The starting design is a 70-residue, three-helix minibinder set against a ribosomal protein/NADH dehydrogenase domain-containing protein from Harpellales, possibly a single domain of it.

Target: MLSKYQQLVQGLESGFASIKLKDSVKALTLNICQQSRSHGARHFWRENLPQLYYMNPNVKFTVNNSKEKIKPSIELETNSGKKVLDITGLSSQDIVRKLSEN

Starting design: HMTIEEQLLKIAKDFIKDVKELGKSYDNGMIEYLEKKVKKIAKNEKELRKYVTIAMIMVLELLGLIPAFQ

The two are predicted to dock like this:
Amino acid sequence: MLSKYQQLVQGLESGFASIKLKDSVKALTLNICQQSRSHGARHFWRENLPQLYYMNPNVKFTVNNSKEKIKPSIELETNSGKKVLDITGLSSQDIVRKLSEN
Amino acid sequence: HMTIEEQLLKIAKDFIKDVKELGKSYDNGMIEYLEKKVKKIAKNEKELRKYVTIAMIMVLELLGLIPAFQ
């Protein structure tokens, strides 16, 4: 039969609850840090980013994990300029919702 | 004679090894590393995205950051 990873990809293609970023978005950068207590941002990276990466092939994805304490954020590069979303204290679900609004 | 999955697993394991040797966080540059390595075996952009996605999941599983799939 298919390997577990081939089955995983088929699930992504068959319409997992997933998010398509707006067409104007060209790049997404996730900024997190090791010292942060923002568990939602780390859960977002582990749980949601791979699916977003797969579902948004025209978007460049970057993850920056800082050793210095920083406020976690998502930077969106769009046709009209760069947006910076503060994700401090947000759950992974809240982060996904915030992305769908932008 | 390696399968695609075996090649992706090797890439994932090599990434983890390189990150540990350099003392870096596994998060930094993971996507770029995987894209660069997978580009050599993917035939087109759609295949590249698929294989990089699989490799990302392999890395996360090997590091114990997500449950083993299945």

The binder's third helix lies across a largely hydrophobic surface formed by target Y5, L8, V9, P50, Y53 and Y54. Its second helix and the preceding loop meet target W45, Y53, F61 and N65. All structures and binding outcomes here come from computer prediction, and none has been measured.

Each mutant is built on, and compared with, the best design so far. Residues belong to the binder unless marked as the target's.

## Mutant 1

Problem: True or false: Y26->L, I31->L and L60->P would cost the binder some predicted binding.

Solution: True, a great deal. L31 keeps target F61 but loses target Y53, while positions 26 and 60 both leave target W45. The binder shifts, and D27 and N28 lose their hydrogen bonds to target N65. Proline may also distort the third helix.

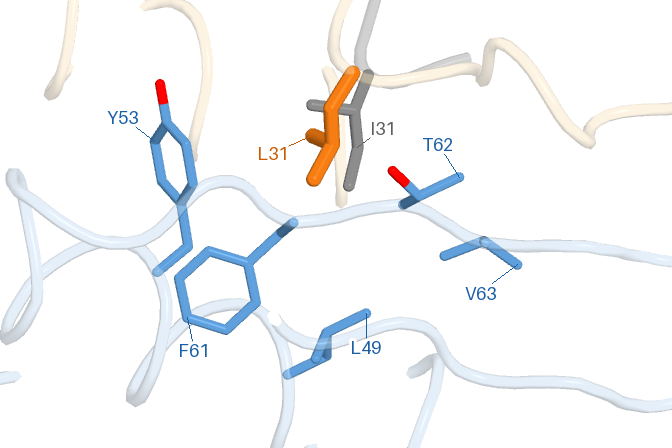
I31->L near target Y53 and F61, with the old side chain gray, the new one orange and target residues blue. Throughout, dashed lines are the polar contacts of just the one model drawn; the text follows the consensus of the predictions, so the two can differ.

## Mutant 2

Problem: Could E5->Q, I31->M, K50->I and E61->L boost predicted affinity?

Solution: No, it likely falls sharply. The mutant has no reliable placement, so its contacts cannot be read. Among other changes, it removes the charge that paired E61 with target K4, but no single substitution can be blamed.

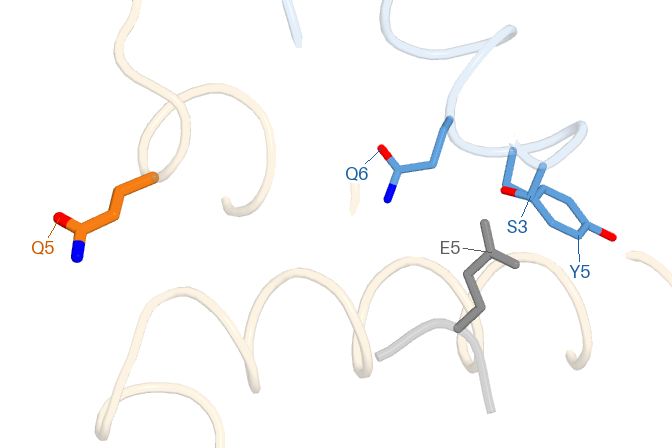
E5->Q, overlaid on the earlier design's pose, beside target S3, Y5 and Q6.

## Mutant 3

Problem: Is predicted binding impaired by D27->E, I31->M, E35->D and L65->A?

Solution: Yes, impaired. E27 and M31 keep their predecessors' partners. However, D35 no longer hydrogen-bonds to target Y53, and A65 loses target R46. Both are probably too short to reach.

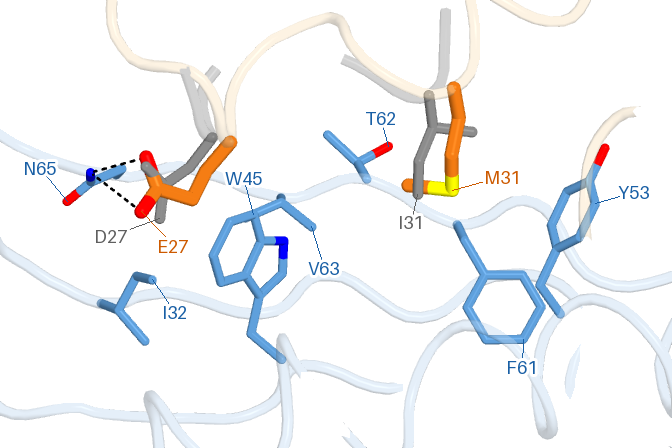
D27->E and I31->M among target W45, Y53, F61 and N65.

## Mutant 4

Problem: Should I prioritize L22->N, I57->S and F69->L when choosing which binders to make?

Solution: Yes, predicted binding rises, and this becomes the best design so far. L69 adds target Y5 to the contacts F69 made with target K4 and L8, and T53 gains target L12. S57 only grazes target L8, and position 22 stays off the interface. Leucine may fit better at 69, though its effect is not isolated.

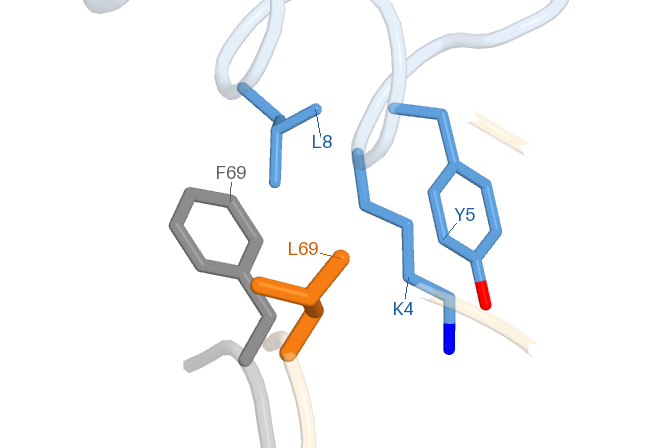
F69->L beside target K4, Y5 and L8.

## Mutant 5

Problem: Do I31->P and I66->Y weaken or strengthen the modelled association?

Solution: They weaken it greatly. I31 spans target W45, Y53 and F61, whereas proline reaches only the last and may disturb the second helix. Y66 loses its predecessor's faint contact with target R46.

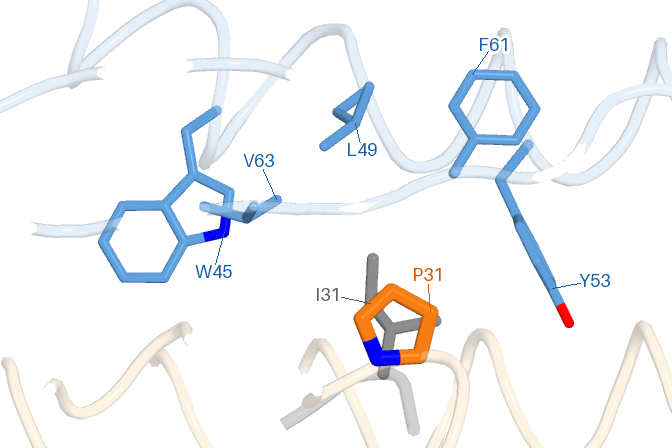
I31->P near target W45, Y53 and F61.

## Mutant 6

Problem: Is the mutant with T53->R and M58->F predicted to improve on the best design so far?

Solution: No, it is a step backward. F58 adds target K4 and L8 to its contact with target Y5, but R53 loses target L12, and D27 and M30 lose contacts with target W45. A long, charged arginine may suit this hydrophobic patch less well than compact threonine.

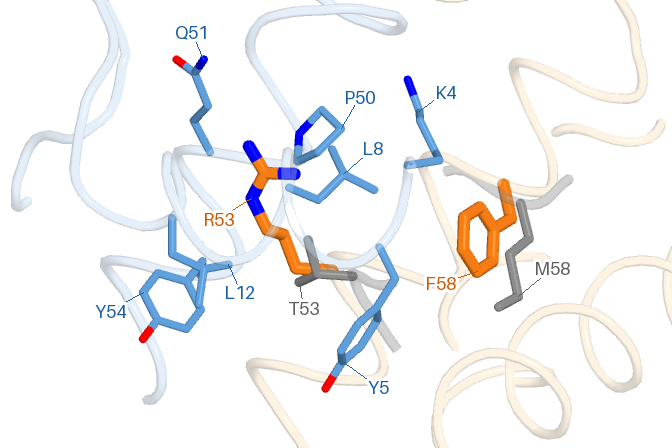
T53->R and M58->F near target Y5, L8, L12, P50 and Y54.

## Mutant 7

Problem: True or false: V52->L and L65->D would reduce predicted binding.

Solution: True, severely. L52 still rests on target Y53, but D65 loses target R46 despite their opposite charges. The binder moves, and D27 and M30 lose contacts with target W45. The extra bulk at 52 may contribute to the shift.

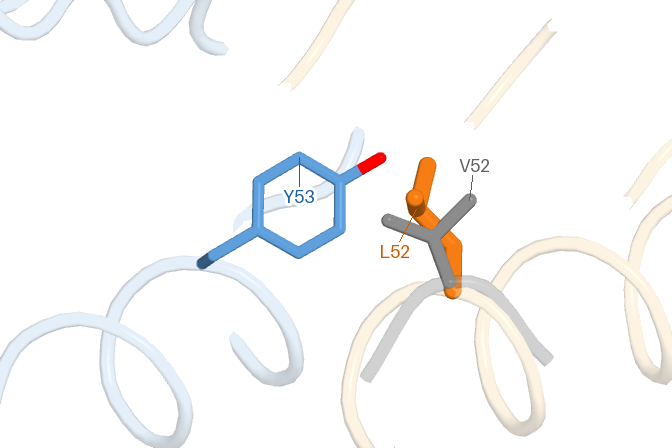
V52->L beside target Y53.

## Mutant 8

Problem: Could Y26->F, V52->G and M58->E raise predicted affinity?

Solution: No, a large drop is expected. F26 settles against target W45, and E58 trades contact with target Y5 for a salt bridge to target K4. G52, however, has little contact left with target Y53. Glycine removes a hydrophobic side chain and tends to loosen helices, which may outweigh those gains.

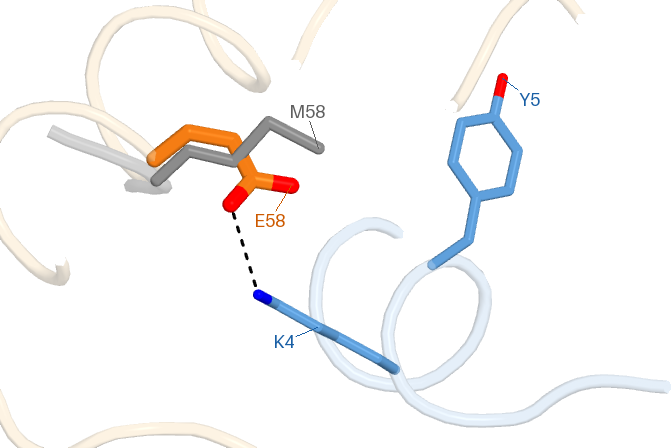
M58->E beside target K4 and Y5.

## Mutant 9

Problem: Do I4->M and E61->Y impair modelled binding?

Solution: Yes, badly. Position 4 has no stable target contact either way. Y61 leans on target K4 but loses the hydrogen bond from E61 to target Y5, and D27 and M56 lose contacts with target W45. An acidic side chain probably suits this spot near a lysine better.

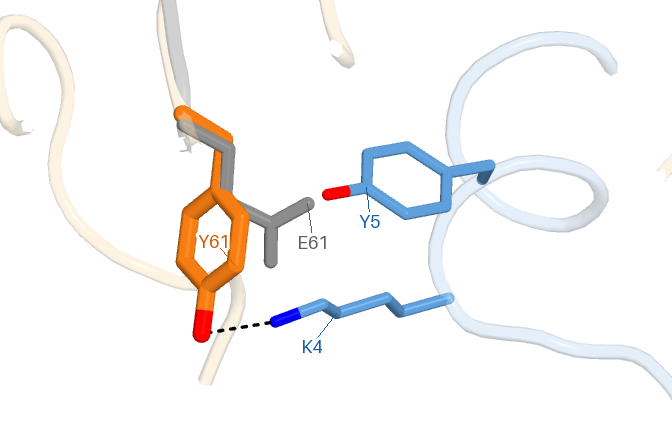
E61->Y beside target K4 and Y5.

## Mutant 10

Problem: Does the combination of N28->D, E32->Q, K50->F and E61->K deserve priority?

Solution: No, predicted binding falls steeply. D28 loses the hydrogen bond to the backbone of target N65. K61 loses target Y5 and may be repelled by target K4. Q32 moves its hydrogen bond from target T62 to the backbone of target F61, while F50 keeps target V9 and Y54.

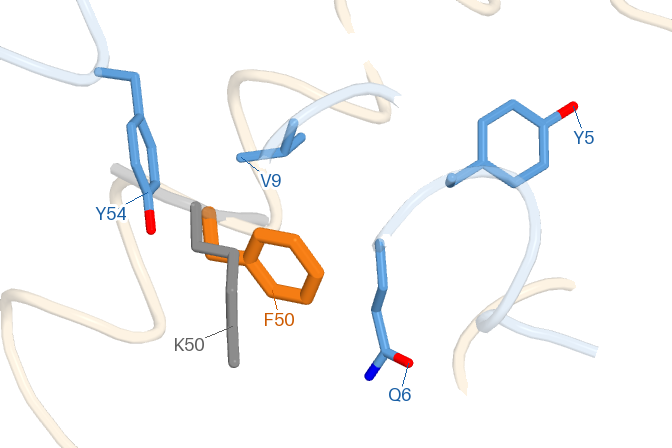
K50->F near target V9 and Y54.

## Mutant 11

Problem: Do F15->R, M58->L, L60->M and L62->E weaken or strengthen the predicted association?

Solution: They strengthen it, giving a new best design so far. M60 reaches target W45 as well as R46, perhaps because methionine is longer and more flexible than leucine. L58 switches from target Y5 to L8, while the binder's I4 and L8 gain target Y5. R15 and E62 make no steady target contact, and the credit cannot be divided among the four.

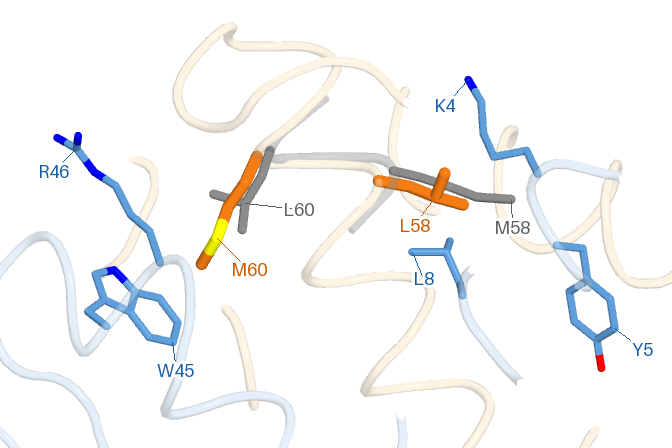
L60->M and M58->L near target Y5, L8, W45 and R46.

## Mutant 12

Problem: Would M60->F and I66->Y be a predicted improvement?

Solution: No, the result is roughly equal, so neither is kept. F60 preserves contact with target W45 and R46, suggesting there is room for a ring. Y66 loses target R46, and Y26 and D27 lose contacts with target W45, at little apparent net cost.

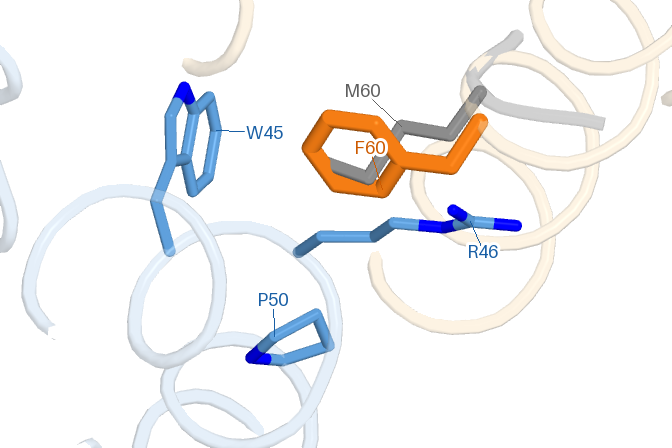
M60->F near target W45, R46 and P50.

## Mutant 13

Problem: True or false: S57->I and L65->K would cost some predicted binding.

Solution: False; it gains, and this becomes the best design so far. Serine only brushed target L8, whereas the restored isoleucine sits against both target L8 and P50. Filling this hydrophobic gap plausibly outweighs the contact with target R46 lost at position 65. It also suggests that mutant 4 improved in spite of its serine.

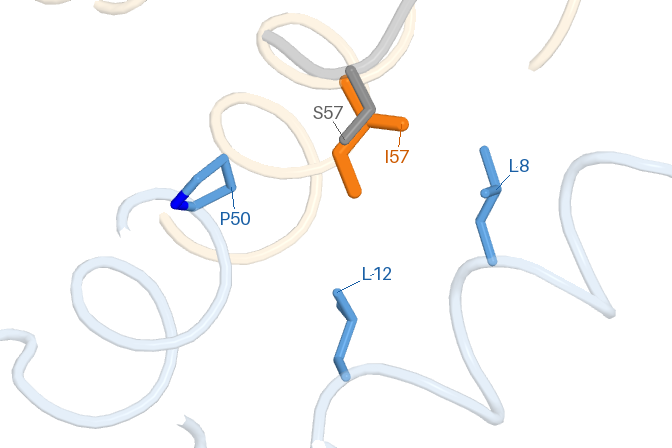
S57->I near target L8, L12 and P50.

## Mutant 14

Problem: Could D27->P, I31->A, E35->K and E61->L boost modelled affinity?

Solution: No, it likely drops a long way. P27 forfeits hydrogen bonds to target W45 and N65 and a salt bridge to target R46. Of three aromatic partners, A31 keeps only target Y53. K35 loses the hydrogen bond to that tyrosine, and L61 cannot form the salt bridge to target K4.

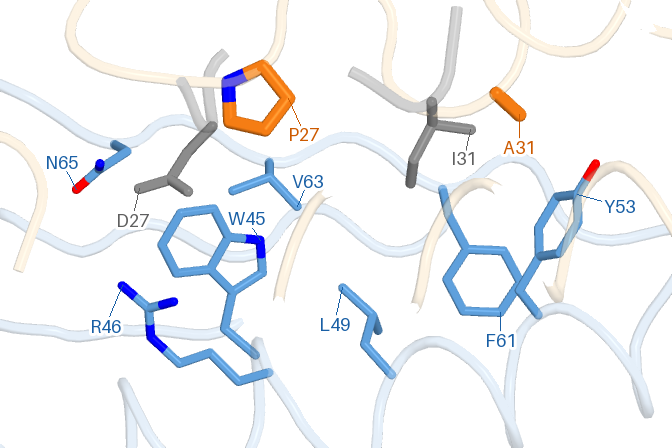
D27->P and I31->A among target W45, R46, Y53, F61 and N65.

## Mutant 15

Problem: Is predicted binding impaired by I31->V and K50->V?

Solution: Yes, heavily. V31 is one carbon smaller than isoleucine and loses target F61. V50 hardly reaches target V9 and Y54, where lysine's long hydrocarbon stem had rested. Reach seems to matter at one or both positions.

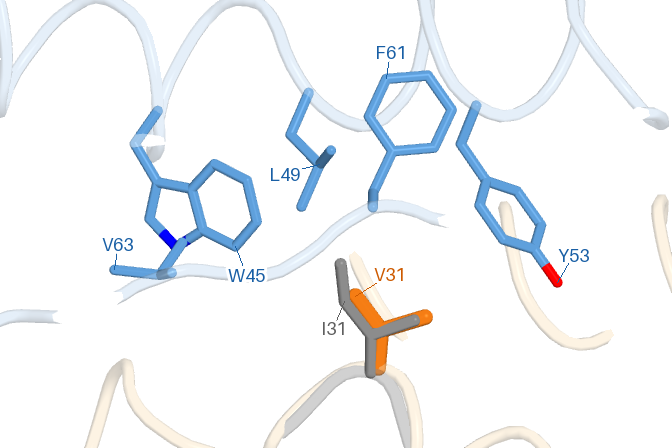
I31->V near target W45, Y53 and F61.

## Mutant 16

Problem: Should I prioritize E5->L, D27->K, E35->D and L58->P?

Solution: No, predicted binding is far lower. K27 gives up the salt bridge and hydrogen bonds of D27 and brings a positive charge close to target R42. L5 loses a hydrogen bond to the backbone of target Y5, and D35 loses one to target Y53. P58 makes no stable contact and may kink the third helix.

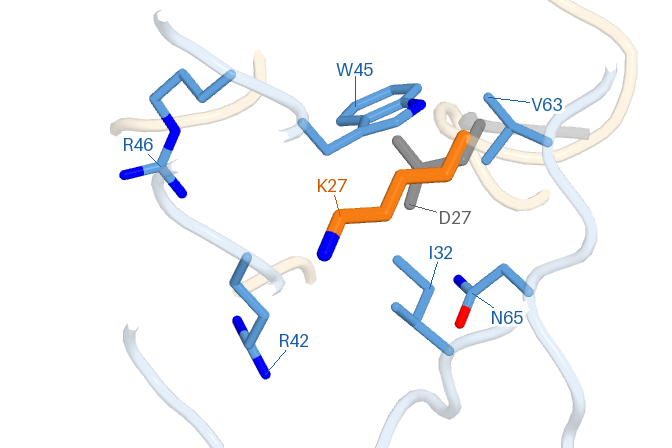
D27->K near target R42, W45, R46 and N65.

## Mutant 17

Problem: Do E5->R, E32->R and Y51->V weaken or strengthen the computed association?

Solution: They weaken it substantially. R5 loses the backbone hydrogen bond and most contact with target Y5, and V51 loses a marginal contact with the same residue. R32 replaces a weakly engaged glutamate with a positive charge near target K60, which is probably repulsive.

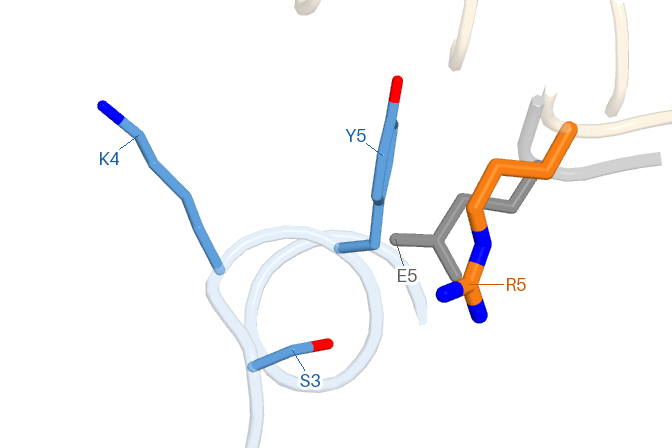
E5->R beside target S3, K4 and Y5.

## What the target wants

Mutant 13 is the best design overall, predicted to bind far better than the start and with a confidently modelled interface. It carries F15->R, L22->N, M58->L, L60->M, L62->E, L65->K and F69->L, with isoleucine restored at 57.

Final design: HMTIEEQLLKIAKDRIKDVKENGKSYDNGMIEYLEKKVKKIAKNEKELRKYVTIAMILVMEELGKIPALQ

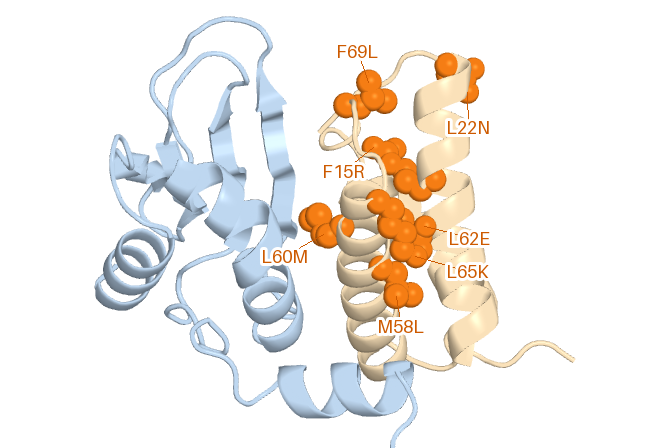
The whole final complex, with the target pale blue, the binder pale orange and side chains that differ from the start as orange spheres.

Every mutant combines substitutions, so preferences at single positions are inferences. The predictions favor a hydrophobic center. I31 spans target W45, Y53 and F61, and every mutant replacing it fares worse. V52, T53, I54, M56 and I57 cover target Y5, L8, L12, P50, Y53 and Y54. Position 60 suits methionine, or perhaps phenylalanine, against target W45 and R46, while the long K50 reaches target V9 and Y54.

Around this center, the predictions favor well-placed polar groups: D27 facing target W45, R46 and N65, N28 at target N65, E35 at target Y53, E5 at target Y5, and E61 opposite target K4. R49, which is never varied, hydrogen-bonds to the backbone of target Y53, N56 and V59.

The predictions argue against proline in the contacting helices, shorter side chains at 31, 35, 50 and 52, added bulk at 52 and 53, and positive charges at 27, 32 and 61, which lie near the target's own arginines and lysines.